# Mutating a minibinder against a Bacteroides DUF3405 protein

The target, a DUF3405 domain-containing protein from Bacteroides (possibly just one domain): MNHIAILLAAHQLTRYIIEQYYRLYEAIKEIGDLYMLIEDGDSMRIPENIRYYSFNVNSLNALGYTPIEETIVPGSNHFQVLQFFKEHPDYDFYWNIEYDVYFNGNWQNLFIAYKNVETDFISSHIKLYSEQPYWCWWSSLQLKTLLIGQENYVRSFNPIYRLSNRALKEIDKELKLENAGHHEVFIPTILYNANFSIEDWGESNHFSTTNRRQCFYSPGKDDSDINCSMRYHTPFNRMYIERKRPDDLLYHPVKW

The starting binder, 91 residues long: QIDHSPEQVREIQKIARELYEASLEYEDKVWELGLKLPLEDAEELEEAMYRIVKKYYSKMESRNKTLEEFEKVPDEFDREMEELLREFRSR

Here is the predicted structure of the unmutated complex.
């Protein structure tokens, strides 16, 4: 039986982020351990029934990783997950979910679909370099100890993703060797070229599962397409999503 | 289809980042303005912003543009977004 951590990433303690925690909790309390992964959480008044893990810029810098720019922002979303992993290394899988991801249905349906799936990295919009060569983060990859040809670069879109324990160990190892990159190119490129398994929540391309039963987002053409439910611009209004019948799809970014 | 040099590809990627960062700034401005508008106007504003963002992201995917043509994209995007904001602020 897999031991699972679910990390709801937050940078503030708003009413809707608290609501997202409770919605997730009710769906997964029998499946895994939910934590709010929250910046400066130790200095906040967090409700007593919310389990949280606090981080800050100082604790992230203490990890000894090289960010892609002068400061940890942008591109270092994985640093807080790795900090959590180092203090809680006994889970088999680690989910990371940004606070503005909305599942239009029962969250449990997503987690149950993957509870017996052993894939090392699962995310959205996973593409090879040749499929989207002008994407802005390819050049953030700074590999000091690895020789990887550009044809083997891989990107993902990471508002929600899952990593295995061994994948987190591999990512930590390569970051400690001063390799760097935006998390959306670093994670998939490192794991792909180390022969770890990779799947997409929705797309069936080079990263199809052999046993996928359901697509959990509307992929559109890419993560900038209006028909895509998981996209990086043009936020969804939550009220518009709530007018729809439940469709068991992930939506990002969602604003109130 | 134009075969760009590695240096030209890196410049196009930098332009794509410039567009990405600008789009985030304008999304915040559109969201803030929309909070002050009647629902129907806020929906119209958001749809118009989407069409502009989609248009310019599609331009960045083109395999038929020269680097010089890509270099014009951020300023054209800014101009269209500022015109959109000006229109809805006057409502």
């Amino acid at each position: 039986m897999n031991h699972i951590a679910i990390l709801l990433a937050a940078h503030q303690l708003t009413r809707y982020i608290i609501e997202q925690y409770y919605r997730l909790y009710e769906a997964i309390k029998e499946i895994g351990d939910l934590y709010m992964l929250i910046e400066d959480g130790d200095s906040m008044r967090i409700p007593e029934n919310i389990r949280y893990y606090s981080f800050n810029v100082n604790s992230l810098n203490a990890l000894g990783y090289t960010p892609i720019e002068e400061t940890i922002v942008p591109g270092s979303n994985h640093f807080q997950v790795l900090q959590f992993f180092k203090e809680h290394p006994d889970y088999d899988f680690y989910w990371n979910i940004e606070y503005d991801v909305y599942f239009n249905g029962n969250w449990q349906n997503l987690f149950i679909a993957y509870k017996n799936v052993e894939t090392d990295f699962i995310s959205s919009h996973i593409k090879l370099y040749s499929e989207q060569p002008y994407w802005c983060w390819w050049s953030s990859l700074q590999l000091k100890t690895l020789l990887i040809g550009q044809e083997n670069y891989v990107r993902s879109f990471n508002p929600i993703y899952r990593l295995s324990n061994r994948a987190l160990k591999e990512i930590d190892k390569e970051l400690k060797l001063e390799n760097a990159g935006h998390h959306e190119v670093f994670i998939p490129t490192i794991l792909y070229n180390a022969n770890f398994s990779i799947e997409d929540w929705g797309e069936s391309n080079h990263f199809s599962t052999t046993n996928r039963r359901q697509c959990f987002y509307s992929p559109g053409k890419d993560d900038s397409d209006i028909n895509c439910s998981m996209r990086y611009h043009t936020p969804f209004n939550r009220m518009y999503i709530e007018r729809k019948r439940p469709d068991d799809l992930l939506y990002h970014p969602v604003k109130w | 289809q134009i075969d760009h040099s590695p240096e030209q590809v890196r410049e196009i990627q930098k332009i794509a980042r410039e567009l990405y960062e600008a789009s985030l700034e304008y999304e915040d401005k559109v969201w803030e303005l929309g909070l002050k508008l009647p629902l129907e106007d806020a929906e119209e504003l958001e749809e118009a912003m989407y069409r502009i963002v989609k248009k310019y992201y599609s331009k960045m995917e083109s395999r038929n543009k020269t680097l010089e043509e890509f270099e014009k994209v951020p300023d054209e995007f800014d101009r269209e977004m500022e015109e959109l904001l000006r229109e809805f602020r006057s409502r």

The target's site includes an aromatic-rich stretch from P133 to W138, a loop from Y232 to P235, and the charged residues E69 and K255. All structures and effects here come from computational predictions of the interface, not from measurement. Each trial mutates the reference, the best binder so far.

## Trial 1

What is the expected effect of A16R with R17H? Predicted binding falls sharply. In the binder's first helix, A16 rests on target C136, while R17 forms a salt bridge with target E69 and packs against C136 and W137. The variant has no reliable pose. Histidine's shorter reach and weaker charge may matter, but the mutations cannot be separated.

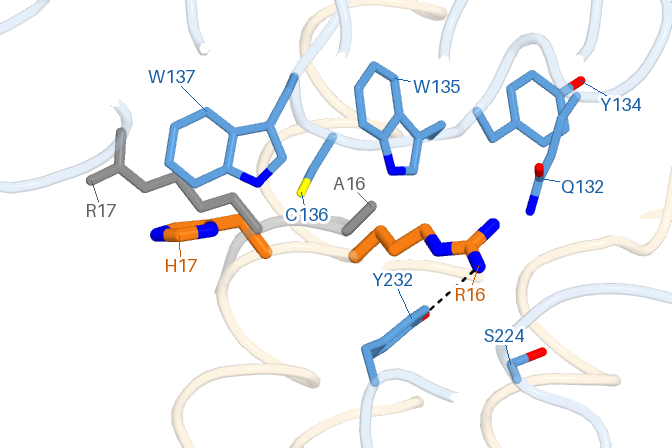
A16R and R17H near target Y134, C136 and W137, with old side chains gray, new ones orange and target residues blue. Only one of the repeated predictions is pictured each time, with dashes for its possible hydrogen bonds; only those that persist from model to model count as bonds in the text.

## Trial 2

Do R17D and Y57W damage binding? They do, severely, in the prediction. Aspartate puts a negative charge where R17 pairs with target E69, and tryptophan enlarges a second-helix ring lying against target S224, Y232 and H233. With no trustworthy pose, either could be responsible.

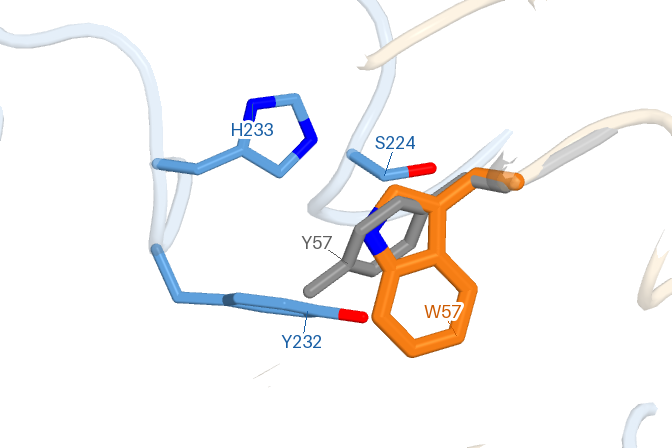
Y57W laid onto the reference pose, beside target S224, Y232 and H233.

## Trial 3

What is the verdict on L39D? It is predicted to be neutral. L39, in the second helix, only grazes target Y240 and R243, and aspartate makes no lasting contact, so there is probably little to lose.

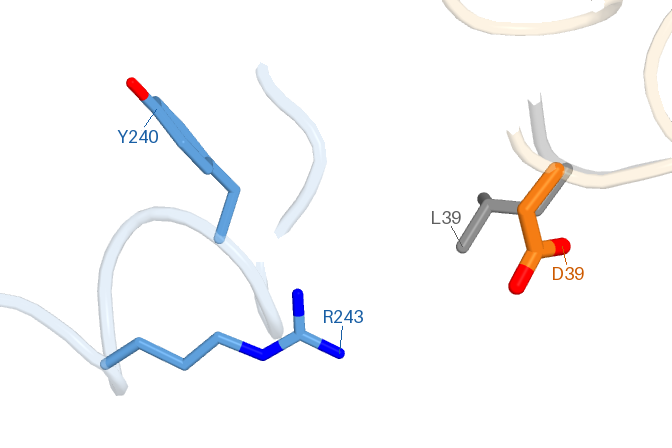
L39D near target Y240 and R243.

## Trial 4

Is it true that A16L with L39G would impair recognition? No, predicted recognition stays steady. L16 packs on target W135 instead of C136, and G39 gives up a marginal contact. Position 16 apparently has room for more than alanine.

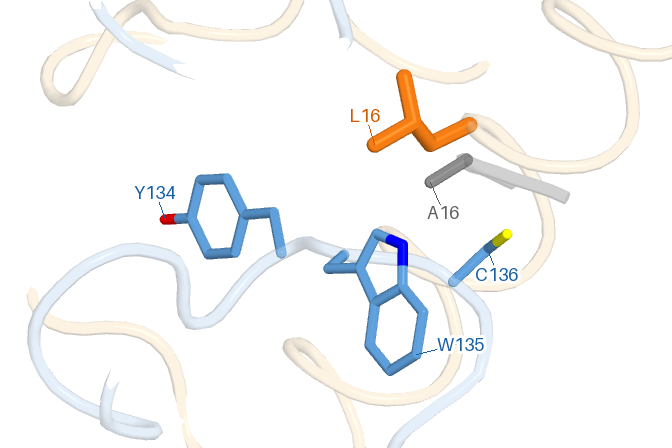
A16L beside target Y134, W135 and C136.

## Trial 5

Would R17K and Y57E be worth keeping? No, modelled binding declines steeply. K17 preserves arginine's contacts. E57 hydrogen-bonds to target Y232 but no longer packs on S224 or H233, and binder W31 loses target W256. The missing ring at 57 is the likelier cause, though it is not tested alone.

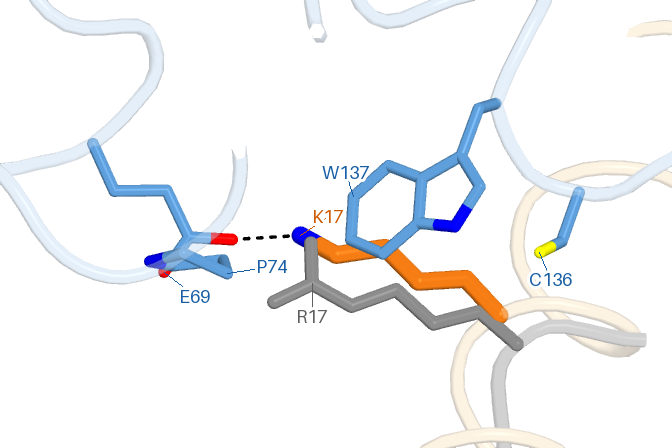
R17K with target E69, P74, C136 and W137.

## Trial 6

What should we expect from Y50H? Predicted binding improves, and this becomes the reference. Y50, in the second helix, packs on target I226 and T234, whereas histidine hydrogen-bonds to T234. Binder V53 gains contact with T234, K54 with I226, and S23 with H233. The smaller polar ring may suit threonine's hydroxyl while letting its neighbours settle closer.

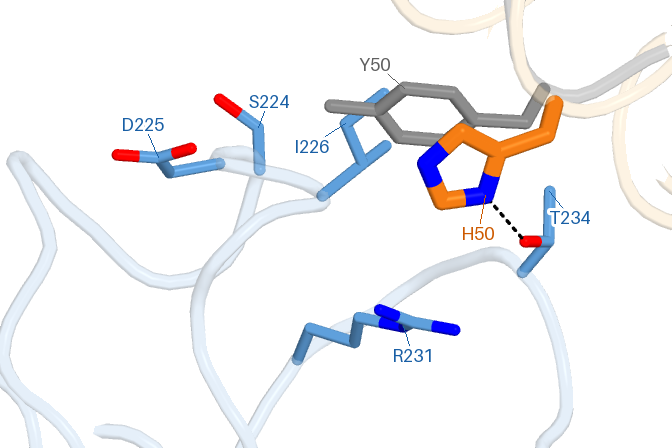
Y50H near target I226, R231 and T234.

## Trial 7

Does Q13V harm binding? Yes, predicted binding suffers greatly. Q13, in the first helix, hydrogen-bonds to the backbone of target P133 and packs on Y134 and W138. Valine's short, nonpolar side chain cannot make that bond, which may explain why no dependable pose emerges.

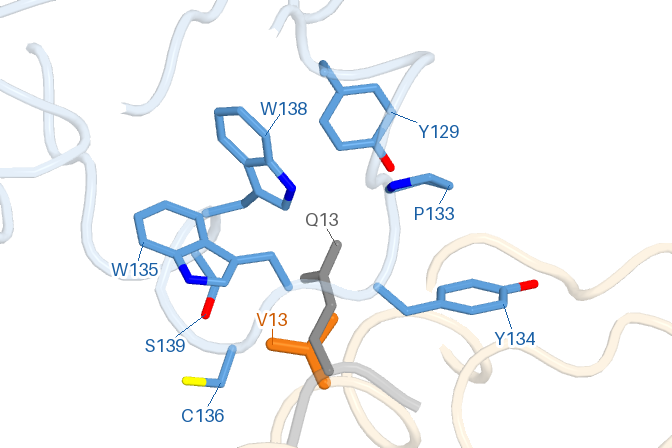
Q13V near target P133, Y134 and W138.

## Trial 8

How do E27H and F70Y fare? They are predicted to be detrimental. In the first helix, H27 packs on target H233 and P235 but lacks glutamate's hydrogen bond to H233. In the third, Y70 only brushes target Y134, where phenylalanine packs. Either loss could outweigh the contacts gained elsewhere.

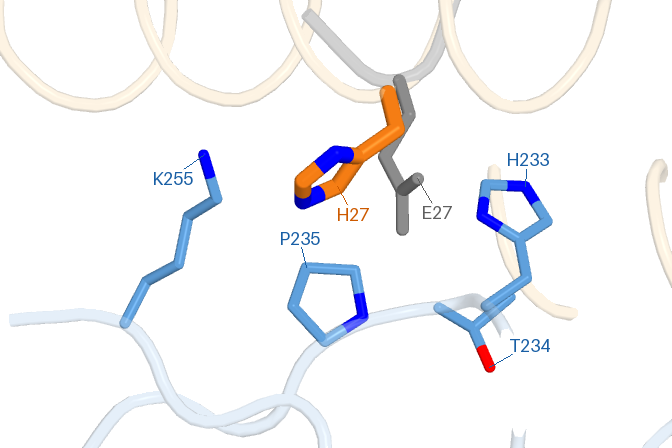
E27H beside target H233, T234 and P235.

## Trial 9

Would R17K with Y20M impair recognition? No, it holds steady in the model. Lysine again keeps the salt bridge to target E69. In the first helix, M20 retains tyrosine's contact with target Y232 and adds W137. That lysine is tolerated here strengthens the suspicion of Y57E in trial 5.

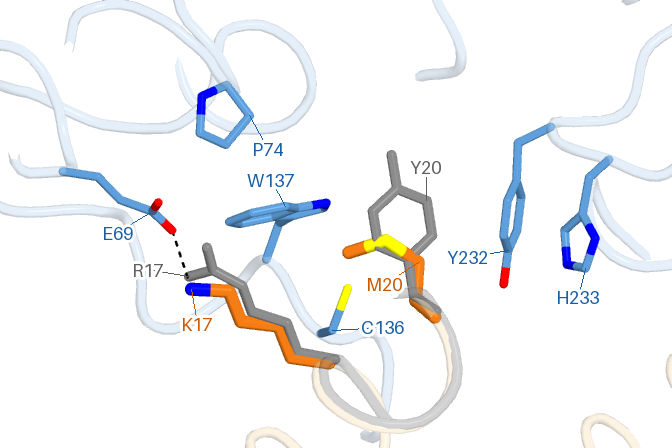
R17K and Y20M with target E69, W137 and Y232.

## Trial 10

Is A16I worth adopting? Not especially, as predicted binding barely changes. Isoleucine trades target C136 for Y134, and binder H4 gains a hydrogen bond to Y134. However, binder F70 loses Y134 and R63 loses P133, so gains and losses may cancel.

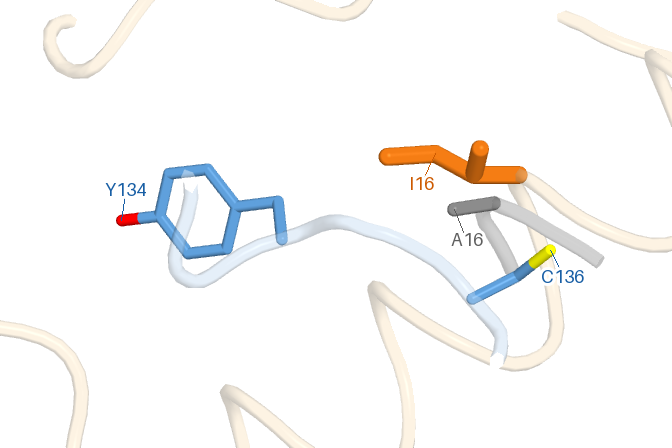
A16I beside target Y134 and C136.

## Trial 11

What effect should D28E have? Essentially none is expected. Both acids form a salt bridge from the first helix to target K255, whose flexible side chain probably accommodates either length.

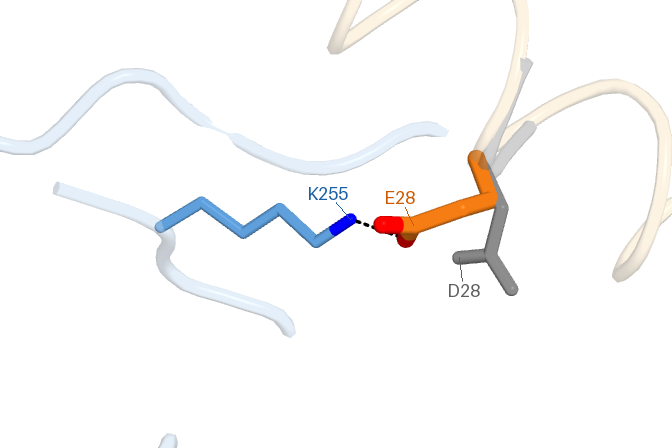
D28E and target K255.

## Trial 12

Do A16S and Y20L weaken binding? No, computed binding improves, and both enter the reference. Serine keeps alanine's contact with target C136 and adds a hydrogen bond to the Y134 backbone. Leucine lies against both target W137 and Y232, where tyrosine packs only on Y232. Both changes plausibly help, but neither is isolated.

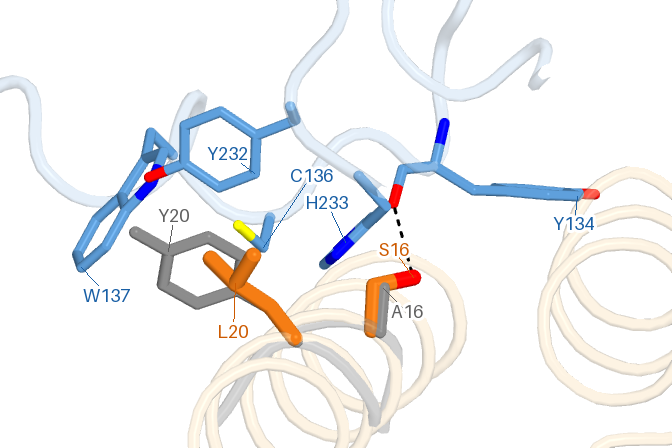
A16S and Y20L near target Y134, C136, W137 and Y232.

## Trial 13

What is the verdict on E61D with F70K? The pair is predicted to be beneficial and joins the reference. E61, in the second helix, forms a salt bridge with target K221 but sits near the like-charged D222. The shorter D61 leaves both, just grazing Q132 and Y134. K70 makes only slight contact with target Y134, and binder R63 stops packing on it. Relief of repulsion is possible, but these mostly lost contacts do not clearly explain the gain.

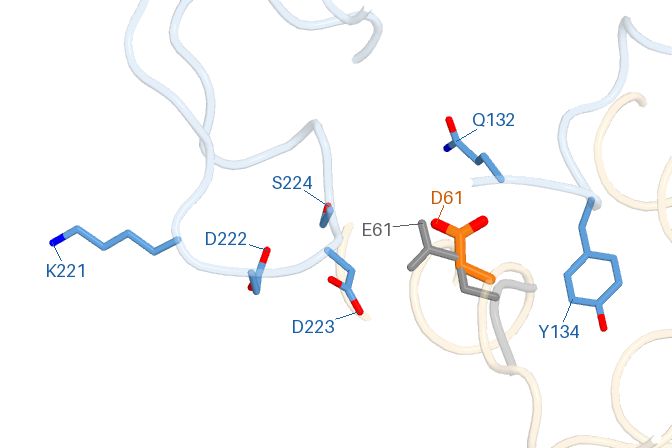
E61D near target Q132, Y134, K221 and D222.

## Trial 14

Is it true that Q13K would hurt recognition? Yes, predicted recognition is badly impaired. Lysine still packs on target Y134 and W138, but hydrogen-bonds to Y129 instead of the P133 backbone. Binder D61 also nears target D222. Together with Q13V, this suggests that glutamine's backbone bond is hard to replace.

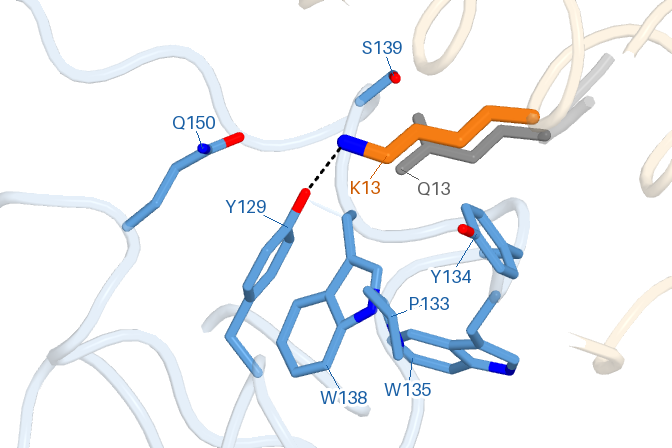
Q13K near target Y129, P133, Y134 and W138.

## Trial 15

Would R17E be worth keeping? No, predicted binding declines. Glutamate still packs on target C136 and W137, but now faces E69 with a like charge, and binder D61 again approaches target D222. Turning a salt bridge into repulsion is the likely cost.

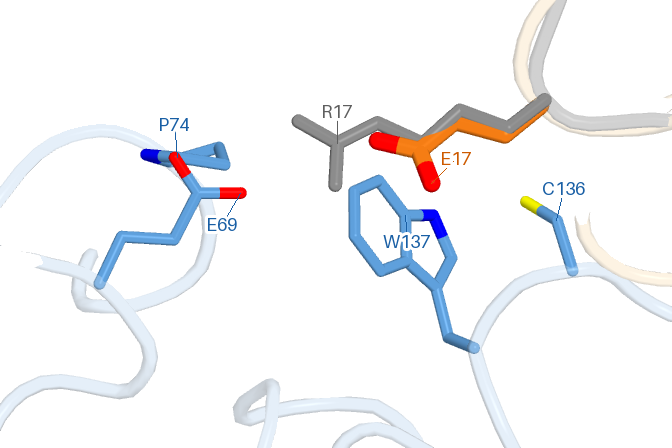
R17E with target E69, C136 and W137.

## Trial 16

What is the expected effect of M60W? It should diminish binding. At this second-helix position, both residues only skim target Y134. Elsewhere, binder L20 loses target W137, V53 loses H233, and D61 pairs with K221 while nearing D222. The bulky ring may disturb the fit indirectly.

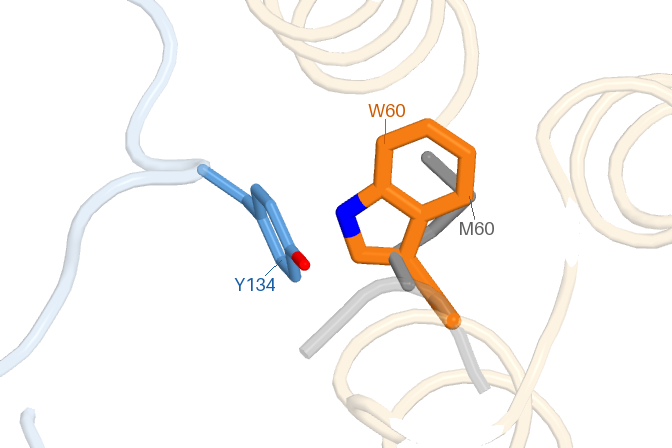
M60W beside target Y134.

## What this target wants

The best design comes from trial 13 and carries A16S, Y20L, Y50H, E61D and F70K. It has a confidently modelled interface and is predicted to bind far better than the start.

Its sequence: QIDHSPEQVREIQKISRELLEASLEYEDKVWELGLKLPLEDAEELEEAMHRIVKKYYSKMDSRNKTLEEKEKVPDEFDREMEELLREFRSR

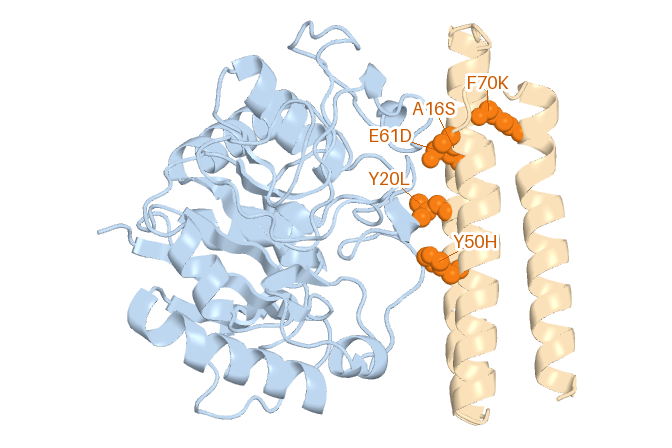
The final complex, with the target pale blue, the binder pale orange and side chains that differ from the start as orange spheres.

Along the target's aromatic stretch, the predictions favor glutamine at binder position 13, bonding to the P133 backbone, and a long positive side chain at 17, facing E69. Serine at 16 and leucine at 20 are favored as a pair, adding a backbone hydrogen bond and packing between target W137 and Y232.

Around target H233 and T234, they favor a hydrogen-bonding histidine at binder position 50 and, less certainly, keeping E27 and Y57. Either acid serves at 28, opposite target K255, while 39 tolerates change. D61 and K70 are favored together, for unclear reasons.

The models argue against valine or lysine at 13, a negative charge at 17 and tryptophan at 60, and they show no gain from larger hydrophobic side chains at 16.